# Side-chain changes in a minibinder against a Digitaria exilis protein

The target was the reverse transcriptase zinc-binding domain-containing protein from Digitaria exilis, possibly a single domain of it.

Target sequence: MHLLFSCPFAQACWIYLGVLWDLSLHFDIMILRVRESFGSIIFREVIIMAMWSIWTHRNSIIFDGGSLSFMLWRRSFIEGMNSVILRVKPIMKDKINLWLSSLL

Starting minibinder sequence: AKLEEAEEFLEALIEVHRIEIKEDALDPEDVEDFKEILMEIAVEILKRLMKGAKKFDDDKDKAEKPEKRKERFEKRLKELKKLA

Predicted starting complex, target first:
Amino acid sequence: MHLLFSCPFAQACWIYLGVLWDLSLHFDIMILRVRESFGSIIFREVIIMAMWSIWTHRNSIIFDGGSLSFMLWRRSFIEGMNSVILRVKPIMKDKINLWLSSLL
Amino acid sequence: AKLEEAEEFLEALIEVHRIEIKEDALDPEDVEDFKEILMEIAVEILKRLMKGAKKFDDDKDKAEKPEKRKERFEKRLKELKKLA
Repeated sequence: MHLLFSCPFAQACWIYLGVLWDLSLHFDIMILRVRESFGSIIFREVIIMAMWSIWTHRNSIIFDGGSLSFMLWRRSFIEGMNSVILRVKPIMKDKINLWLSSLL
Repeated sequence: AKLEEAEEFLEALIEVHRIEIKEDALDPEDVEDFKEILMEIAVEILKRLMKGAKKFDDDKDKAEKPEKRKERFEKRLKELKKLA
């Protein structure tokens, strides 16, 4: 399965977001299961921005040096979600903000 | 490893987007509002794949030719645009 889901750093990020992947399943079934348990119309935005921030963070370490940092990843993820908020209609913005406020 | 990671990410991105469209969970405006962000992400993935492919051109017959790899990624980008 993809490194965005299986590596220990990525797993910590997903656990923080409350997203639990069943990596024994085929990828499309994995997504459907998490989509059902997530239960919000913001699912696509959250998953894609989380994958993006994980991928860019891991790449910055590979190319620029440094260490994987949960705090820097979290900051990058939240910045990405705030960028989404600027481009979506108010009801989506409200749902994203409510969900972000629920994170620890 | 980095080329494989880029291809895996693009596949995952397309599949998540495809599933949400097929489930008809999103209003057309919501699809359009996020579409620009999706394409910005996909473009960045392609840029990094092309940068990595350029490095592998110096390796003999290491992997798939760069032009064919680029064509495959462009095909996947078209797939994403069609879905959006």

All structures and effects on binding described here were computed, not measured, and reflect how a structure prediction model judged each interface.

## The loop between helices 1 and 2

The first candidate carried L26M, which was expected to enhance affinity. In the binder's loop, leucine had only grazed the target's I41 and R44, whereas methionine lay against R44. Its longer, flexible side chain probably suited the nonpolar stretch of that arginine. The binder's E20 also gained a salt bridge to R44, and its I37 and I41 reached the target's I48, although a few helix 1 contacts were lost. This candidate became the working design.

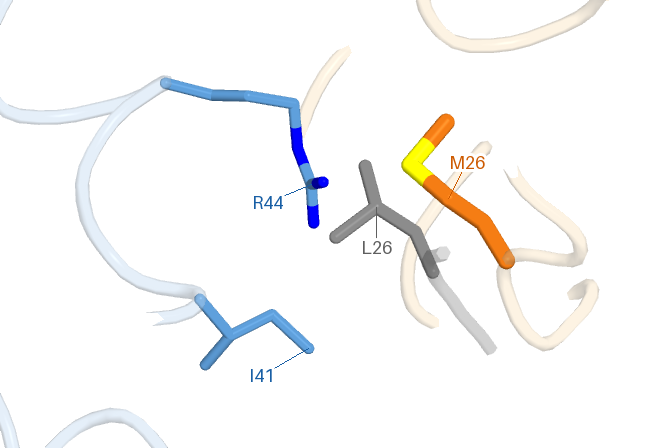
L26M beside the target's I41 and R44, with the old side chain in gray, the new one in orange and target residues in blue. Throughout, dashed lines are the polar contacts of just the one model drawn; only those that persist from model to model count as bonds in the text.

With D27E, in the same loop, predicted affinity decreased. Aspartate had formed a salt bridge with the target's K89, but glutamate, with the same charge and one more methylene, hardly reached that lysine. The binder's E29 formed a bridge to K89 instead, apparently without making up the loss. The placement of the charge seemed to matter, and D27 was kept.

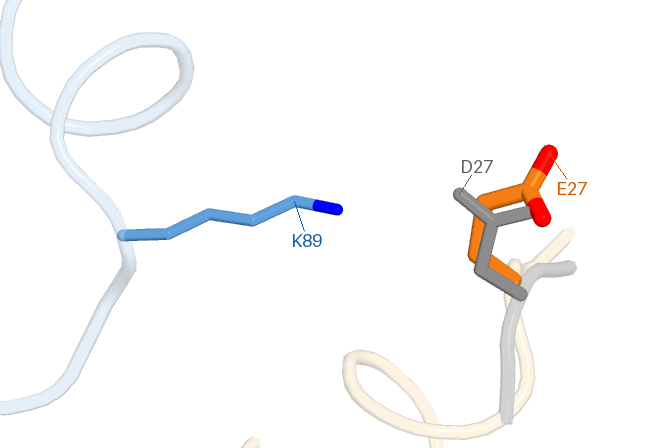
D27E near the target's K89.

## The rim of the interface

E8Y, in helix 1, was predicted to destabilize the complex. Glutamate had merely brushed the target's M1 and H2, while tyrosine rested on H2 and F5. Further along the helix some contacts appeared, including a hydrogen bond from the binder's H17 to the target's R44. However, R44 lost both its salt bridge with E20 and its packing with M26. The ring may have gained its contacts by shifting the binder out of a better register, and the change was dropped.

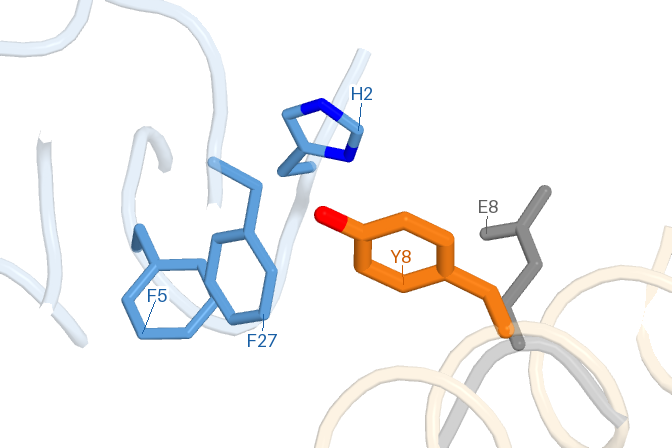
E8Y with the target's H2, F5 and F27.

Predicted binding was reduced by E29I, near the start of helix 2. Both side chains lay against the target's K89, but isoleucine offered no negative charge to complement it. Helix 1 picked up some packing, while the binder's E20 lost its bridge to the target's R44 and its I37 and I41 left the target's I48. An acid appeared to be the better neighbor for K89, so E29 stayed.

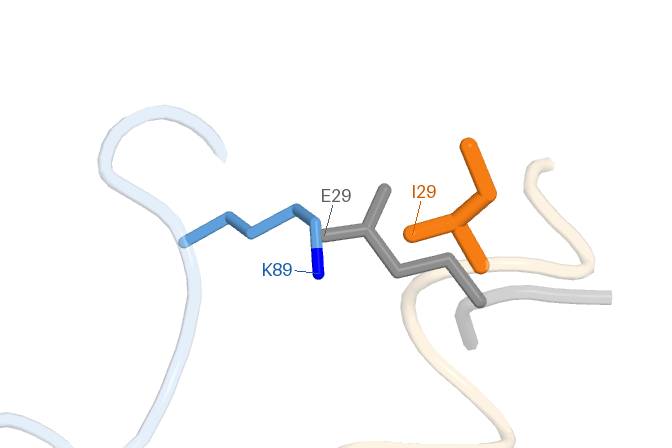
E29I next to the target's K89.

The next candidate, A1I, was expected to reduce affinity. The binder's N-terminal alanine had made no consistent contact, and isoleucine reached the target's N59, I62 and F63. Although these looked like suitable partners, the E20 bridge to the target's R44 disappeared again, as did the packing of the binder's I37 and I41 on the target's I48. Extra contact at the tip was probably a poor trade for contact at the center. The working design kept alanine.

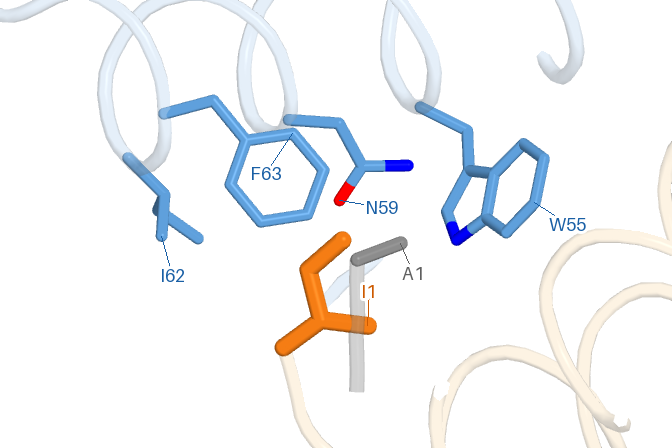
A1I alongside the target's W55, N59, I62 and F63.

Predicted affinity fell sharply with D27N, back in the loop. Asparagine is nearly the same size as aspartate but is neutral, so it could not keep the salt bridge to the target's K89. The binder could no longer be placed with confidence, and the change was rejected. Together with D27E, this suggested that position 27 needed a negative charge first and a short side chain second.

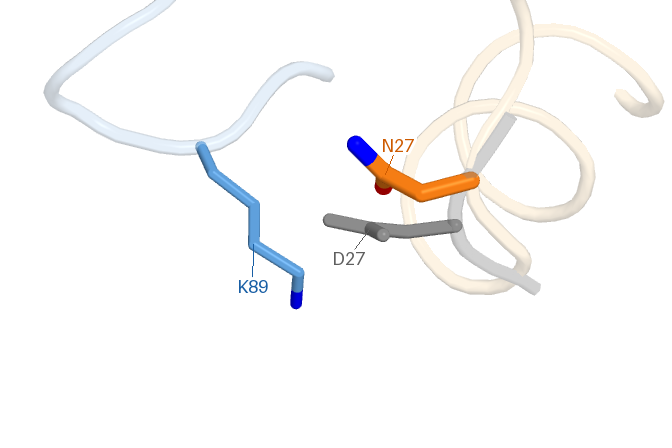
D27N and the target's K89.

## Helix 2 and the surface around I48 and W52

I41Q was predicted to destabilize the complex severely. The binder's isoleucine had packed against the target's I48 and W52, and no reliable complex was obtained with glutamine. An amide between an aliphatic side chain and an indole ring would give up water with few hydrogen bonds in return, which was a likely cause. Isoleucine was retained.

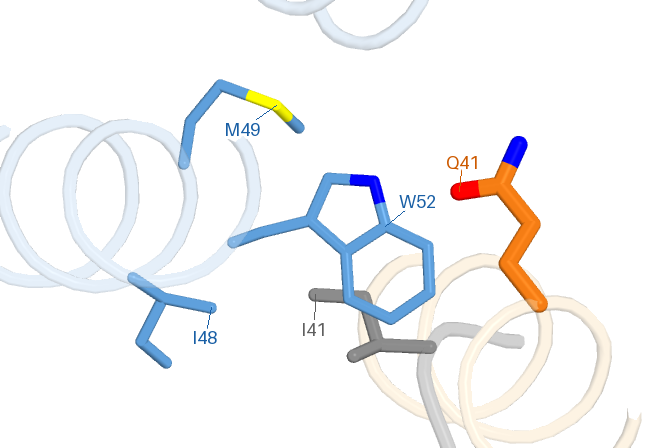
I41Q with the target's I48, M49 and W52.

For L38F, predicted binding was reduced. Leucine had sat against the target's I48, but the larger phenylalanine made only glancing contact with it. The binder gained contacts with the target's M92 and E45, while at the far end of helix 2 its R48 left the target's T56 and its F56 left the target's F63. A flat, rigid ring seemed to fit this spot less well than a branched chain, and L38 remained.

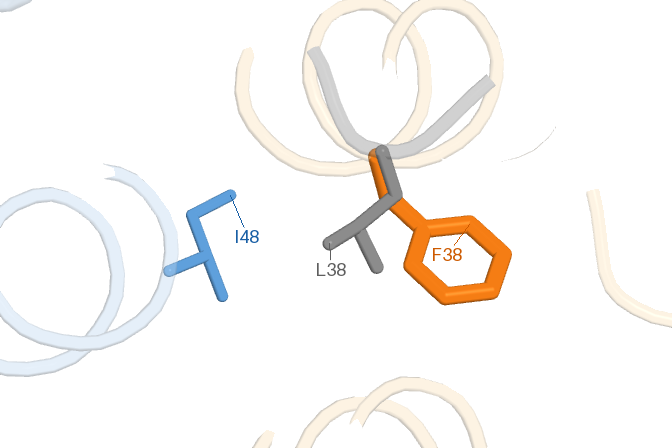
L38F beside the target's I48.

A large decrease in predicted affinity followed F34K. The binder's phenylalanine had covered the target's R44 and I48, and the lysine candidate had no trustworthy bound arrangement. Lysine removed a broad nonpolar face and would have brought a positive charge close to R44. Either could have contributed, and the change was not adopted.

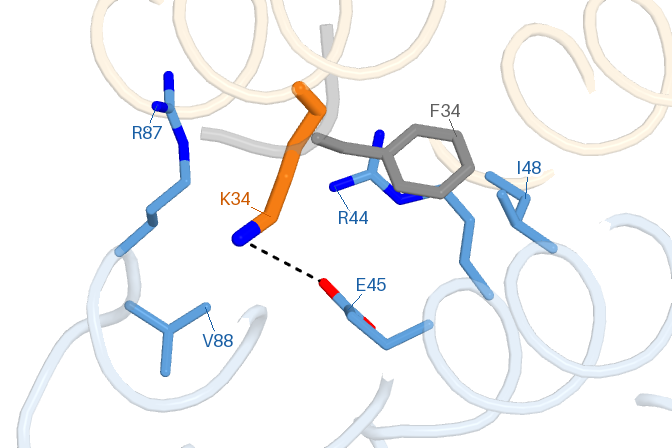
F34K among the target's R44, E45, I48, R87 and V88.

I45K was expected to reduce affinity greatly. Isoleucine, further along helix 2, had rested on the target's W55. Lysine can interact favorably with a tryptophan ring, but here it left the binding mode unresolved. The site probably needed the compact nonpolar bulk of isoleucine, which the working design kept.

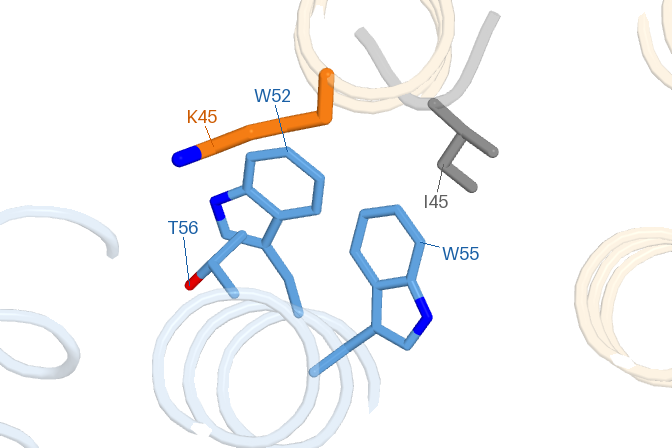
I45K overlaid on the earlier design's pose, with the target's W52, W55 and T56.

## Helix 1 and the surface around F27

With A12L, predicted affinity increased. The binder's alanine had touched only the target's F27, whereas leucine kept that contact and extended to H2 and F5. It plausibly filled a space among these rings that a methyl group had left open. The binder's I19 also reached F27 and its E40 packed against the target's R87, while its V16 lost the target's I31 and I47. A12L joined L26M in the working design.

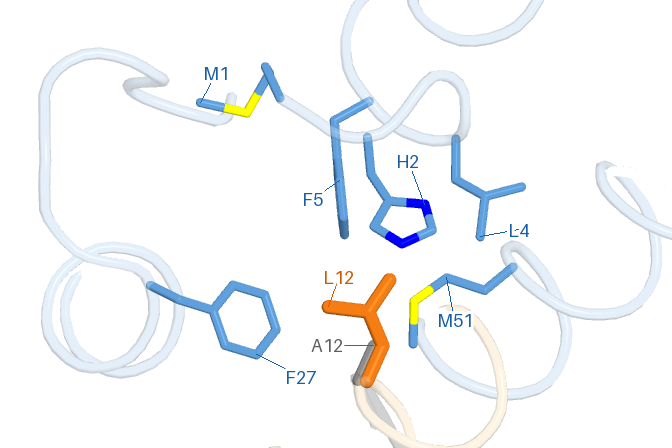
A12L surrounded by the target's M1, H2, L4, F5, F27 and M51.

I19T was predicted to stabilize the complex. Isoleucine had contacted the target's F27, D28 and I31, while threonine lay against I31 and L32. The binder's V16 regained the target's I31 and I47, although its E15 came close to the like-charged D28 and its I41 lost the target's M49. Threonine keeps the branched shape of isoleucine with less bulk and some polarity, which may have let helix 1 settle closer at this edge. The change was carried forward.

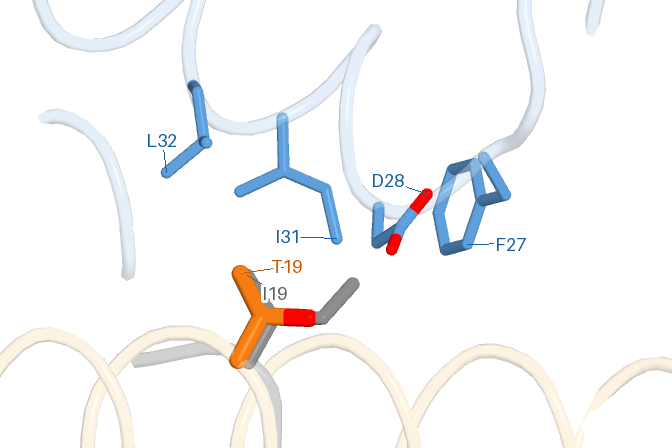
I19T with the target's F27, D28, I31 and L32.

## Central and flanking positions on both helices

Predicted binding was greatly reduced by F34L in helix 2. Phenylalanine had spanned the target's R44 and I48, and with leucine the binder found no dependable position. Since leucine is nonpolar and uncharged, repulsion could not be the common explanation for this result and that of F34K. Both pointed to the ring itself, whose flat face can cover an arginine and an isoleucine together. F34 was kept.

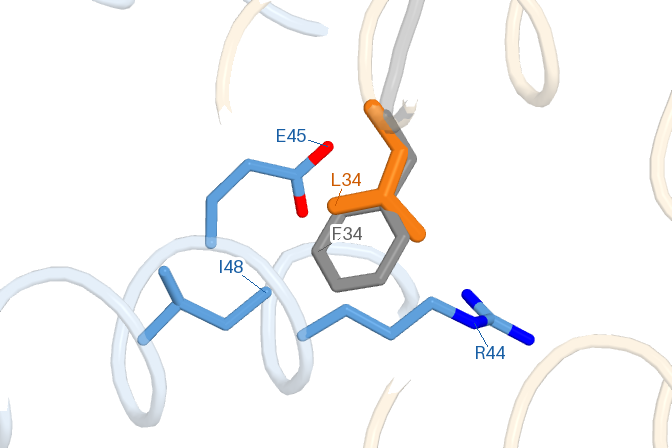
F34L near the target's R44, E45 and I48.

K2V left predicted binding essentially unchanged. At the start of helix 1, lysine had leaned on the target's I62 and F63, and valine kept both contacts while adding N59. The carbon chain of lysine apparently served about as well as a small nonpolar residue, with little role for its charge. The working design stayed with lysine.

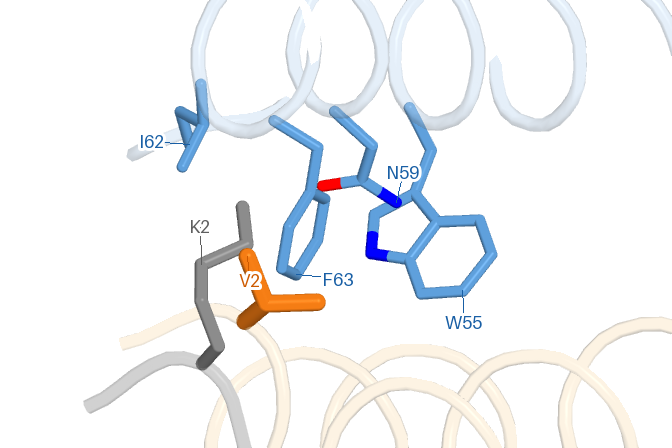
K2V beside the target's W55, N59, I62 and F63.

The candidate bearing L13F showed a steep drop in predicted affinity. Leucine in helix 1 had packed against the target's I48, and phenylalanine yielded no credible docked structure. The ring may have been too bulky for the space where both binder helices converged on I48, in keeping with the milder effect of L38F. Leucine was retained.

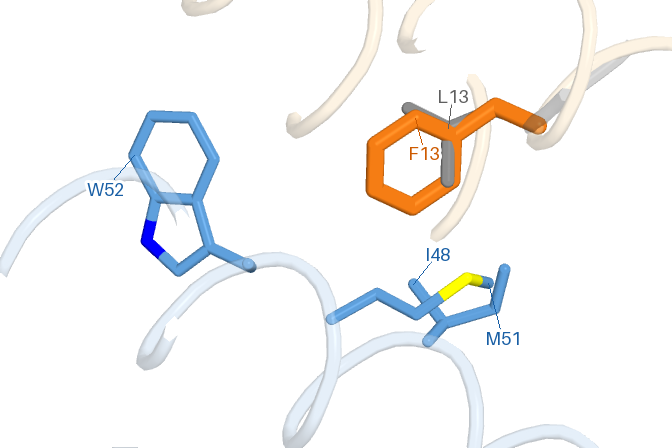
L13F with the target's I48, M51 and W52.

I45V, in helix 2, was predicted to destabilize the complex strongly. Valine still touched the target's W52 and W55, as isoleucine had in the working design. Elsewhere, the binder's L12 lost the target's F5, and its E15 moved away from the target's D28. These small differences did not explain so large an effect. Together with I45K, the result suggested that the exact shape of isoleucine mattered against the tryptophans, and I45 stayed.

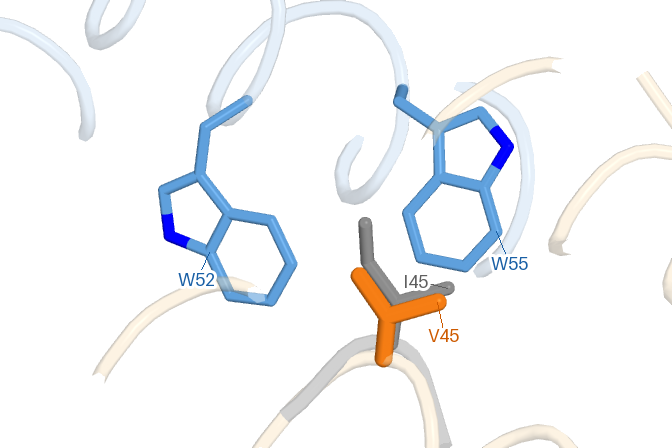
I45V against the target's W52 and W55.

No clear change in predicted affinity came from I41M. Methionine preserved the contacts of the binder's isoleucine with the target's I48 and W52 and added M49, while the binder's F34 reached the target's E45. Set beside I41Q, this implied that position 41 could accept a different shape provided it remained nonpolar. With no evident gain, methionine was not adopted.

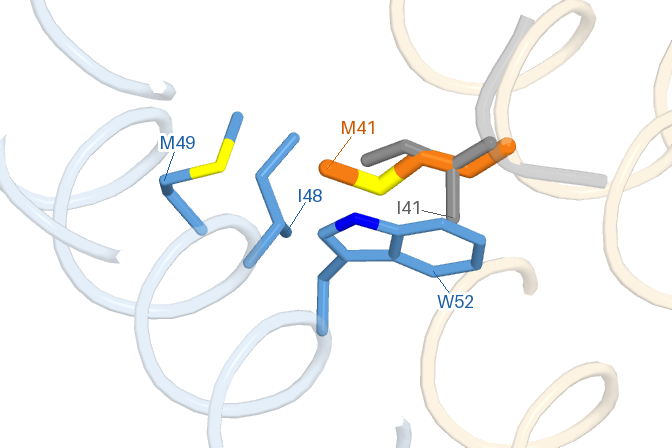
I41M with the target's I48, M49 and W52.

E8L, in helix 1, was expected to reduce affinity substantially. Glutamate had scarcely touched the target's H2, whereas leucine packed against L4, F5 and F27, and the binder's E5 gained a salt bridge to the target's R58. Yet the binder's F9, L12 and V16 lost the target's L4, F5 and F27, respectively. Leucine thus seemed to take over partners that its neighbors already served. As with tyrosine, new packing at position 8 came at the expense of established contacts, and glutamate was kept.

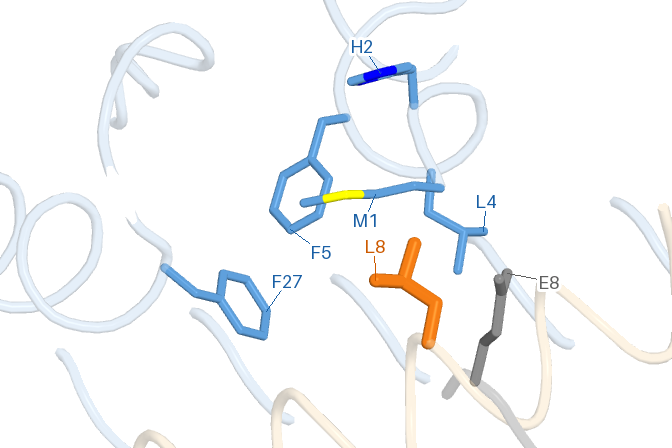
E8L among the target's M1, H2, L4, F5 and F27.

## The interface as a whole

The best design overall carried A12L/I19T/L26M. Its interface was modelled with confidence, and its predicted binding was much improved over that of the starting design.

Final minibinder sequence: AKLEEAEEFLELLIEVHRTEIKEDAMDPEDVEDFKEILMEIAVEILKRLMKGAKKFDDDKDKAEKPEKRKERFEKRLKELKKLA

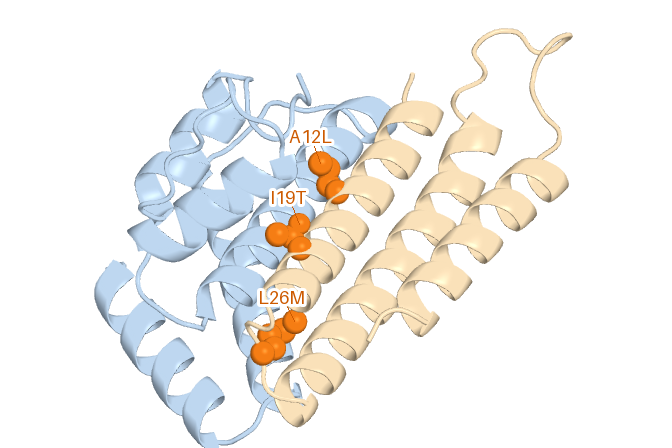
The final complex, with the target in pale blue, the binder in pale orange and the side chains that differ from the start as orange spheres.

The predictions favored a closely fitted nonpolar center over the target's I48, W52 and W55. On the binder, this meant leucine at 13 and 38, phenylalanine at 34, isoleucine or methionine at 41, and isoleucine at 45. The binder's F9 also lay on the two tryptophans, although it was never varied. Around this center, the preferred residues were leucine at 12 against the target's F5 and F27, the smaller threonine at 19 against I31 and L32, and methionine at 26 against R44. Position 2 accepted lysine or valine.

Toward the target's basic residues, the predictions favored acids, above all a short aspartate at 27 paired with K89, supported by glutamate at 29. In the final model the binder's E20 also bridged the target's R35 and R44, and its E40 bridged R87, though neither glutamate was tested directly.

The changes to avoid were polar or charged residues in the center, aromatic rings at 13 or 38, smaller side chains at 34 or 45, and loss of the acids facing K89. Added hydrophobic bulk at 1 or 8 was also disfavored. On this target, new contacts at the rim did not improve predicted binding when they displaced the packing and salt bridges already in place.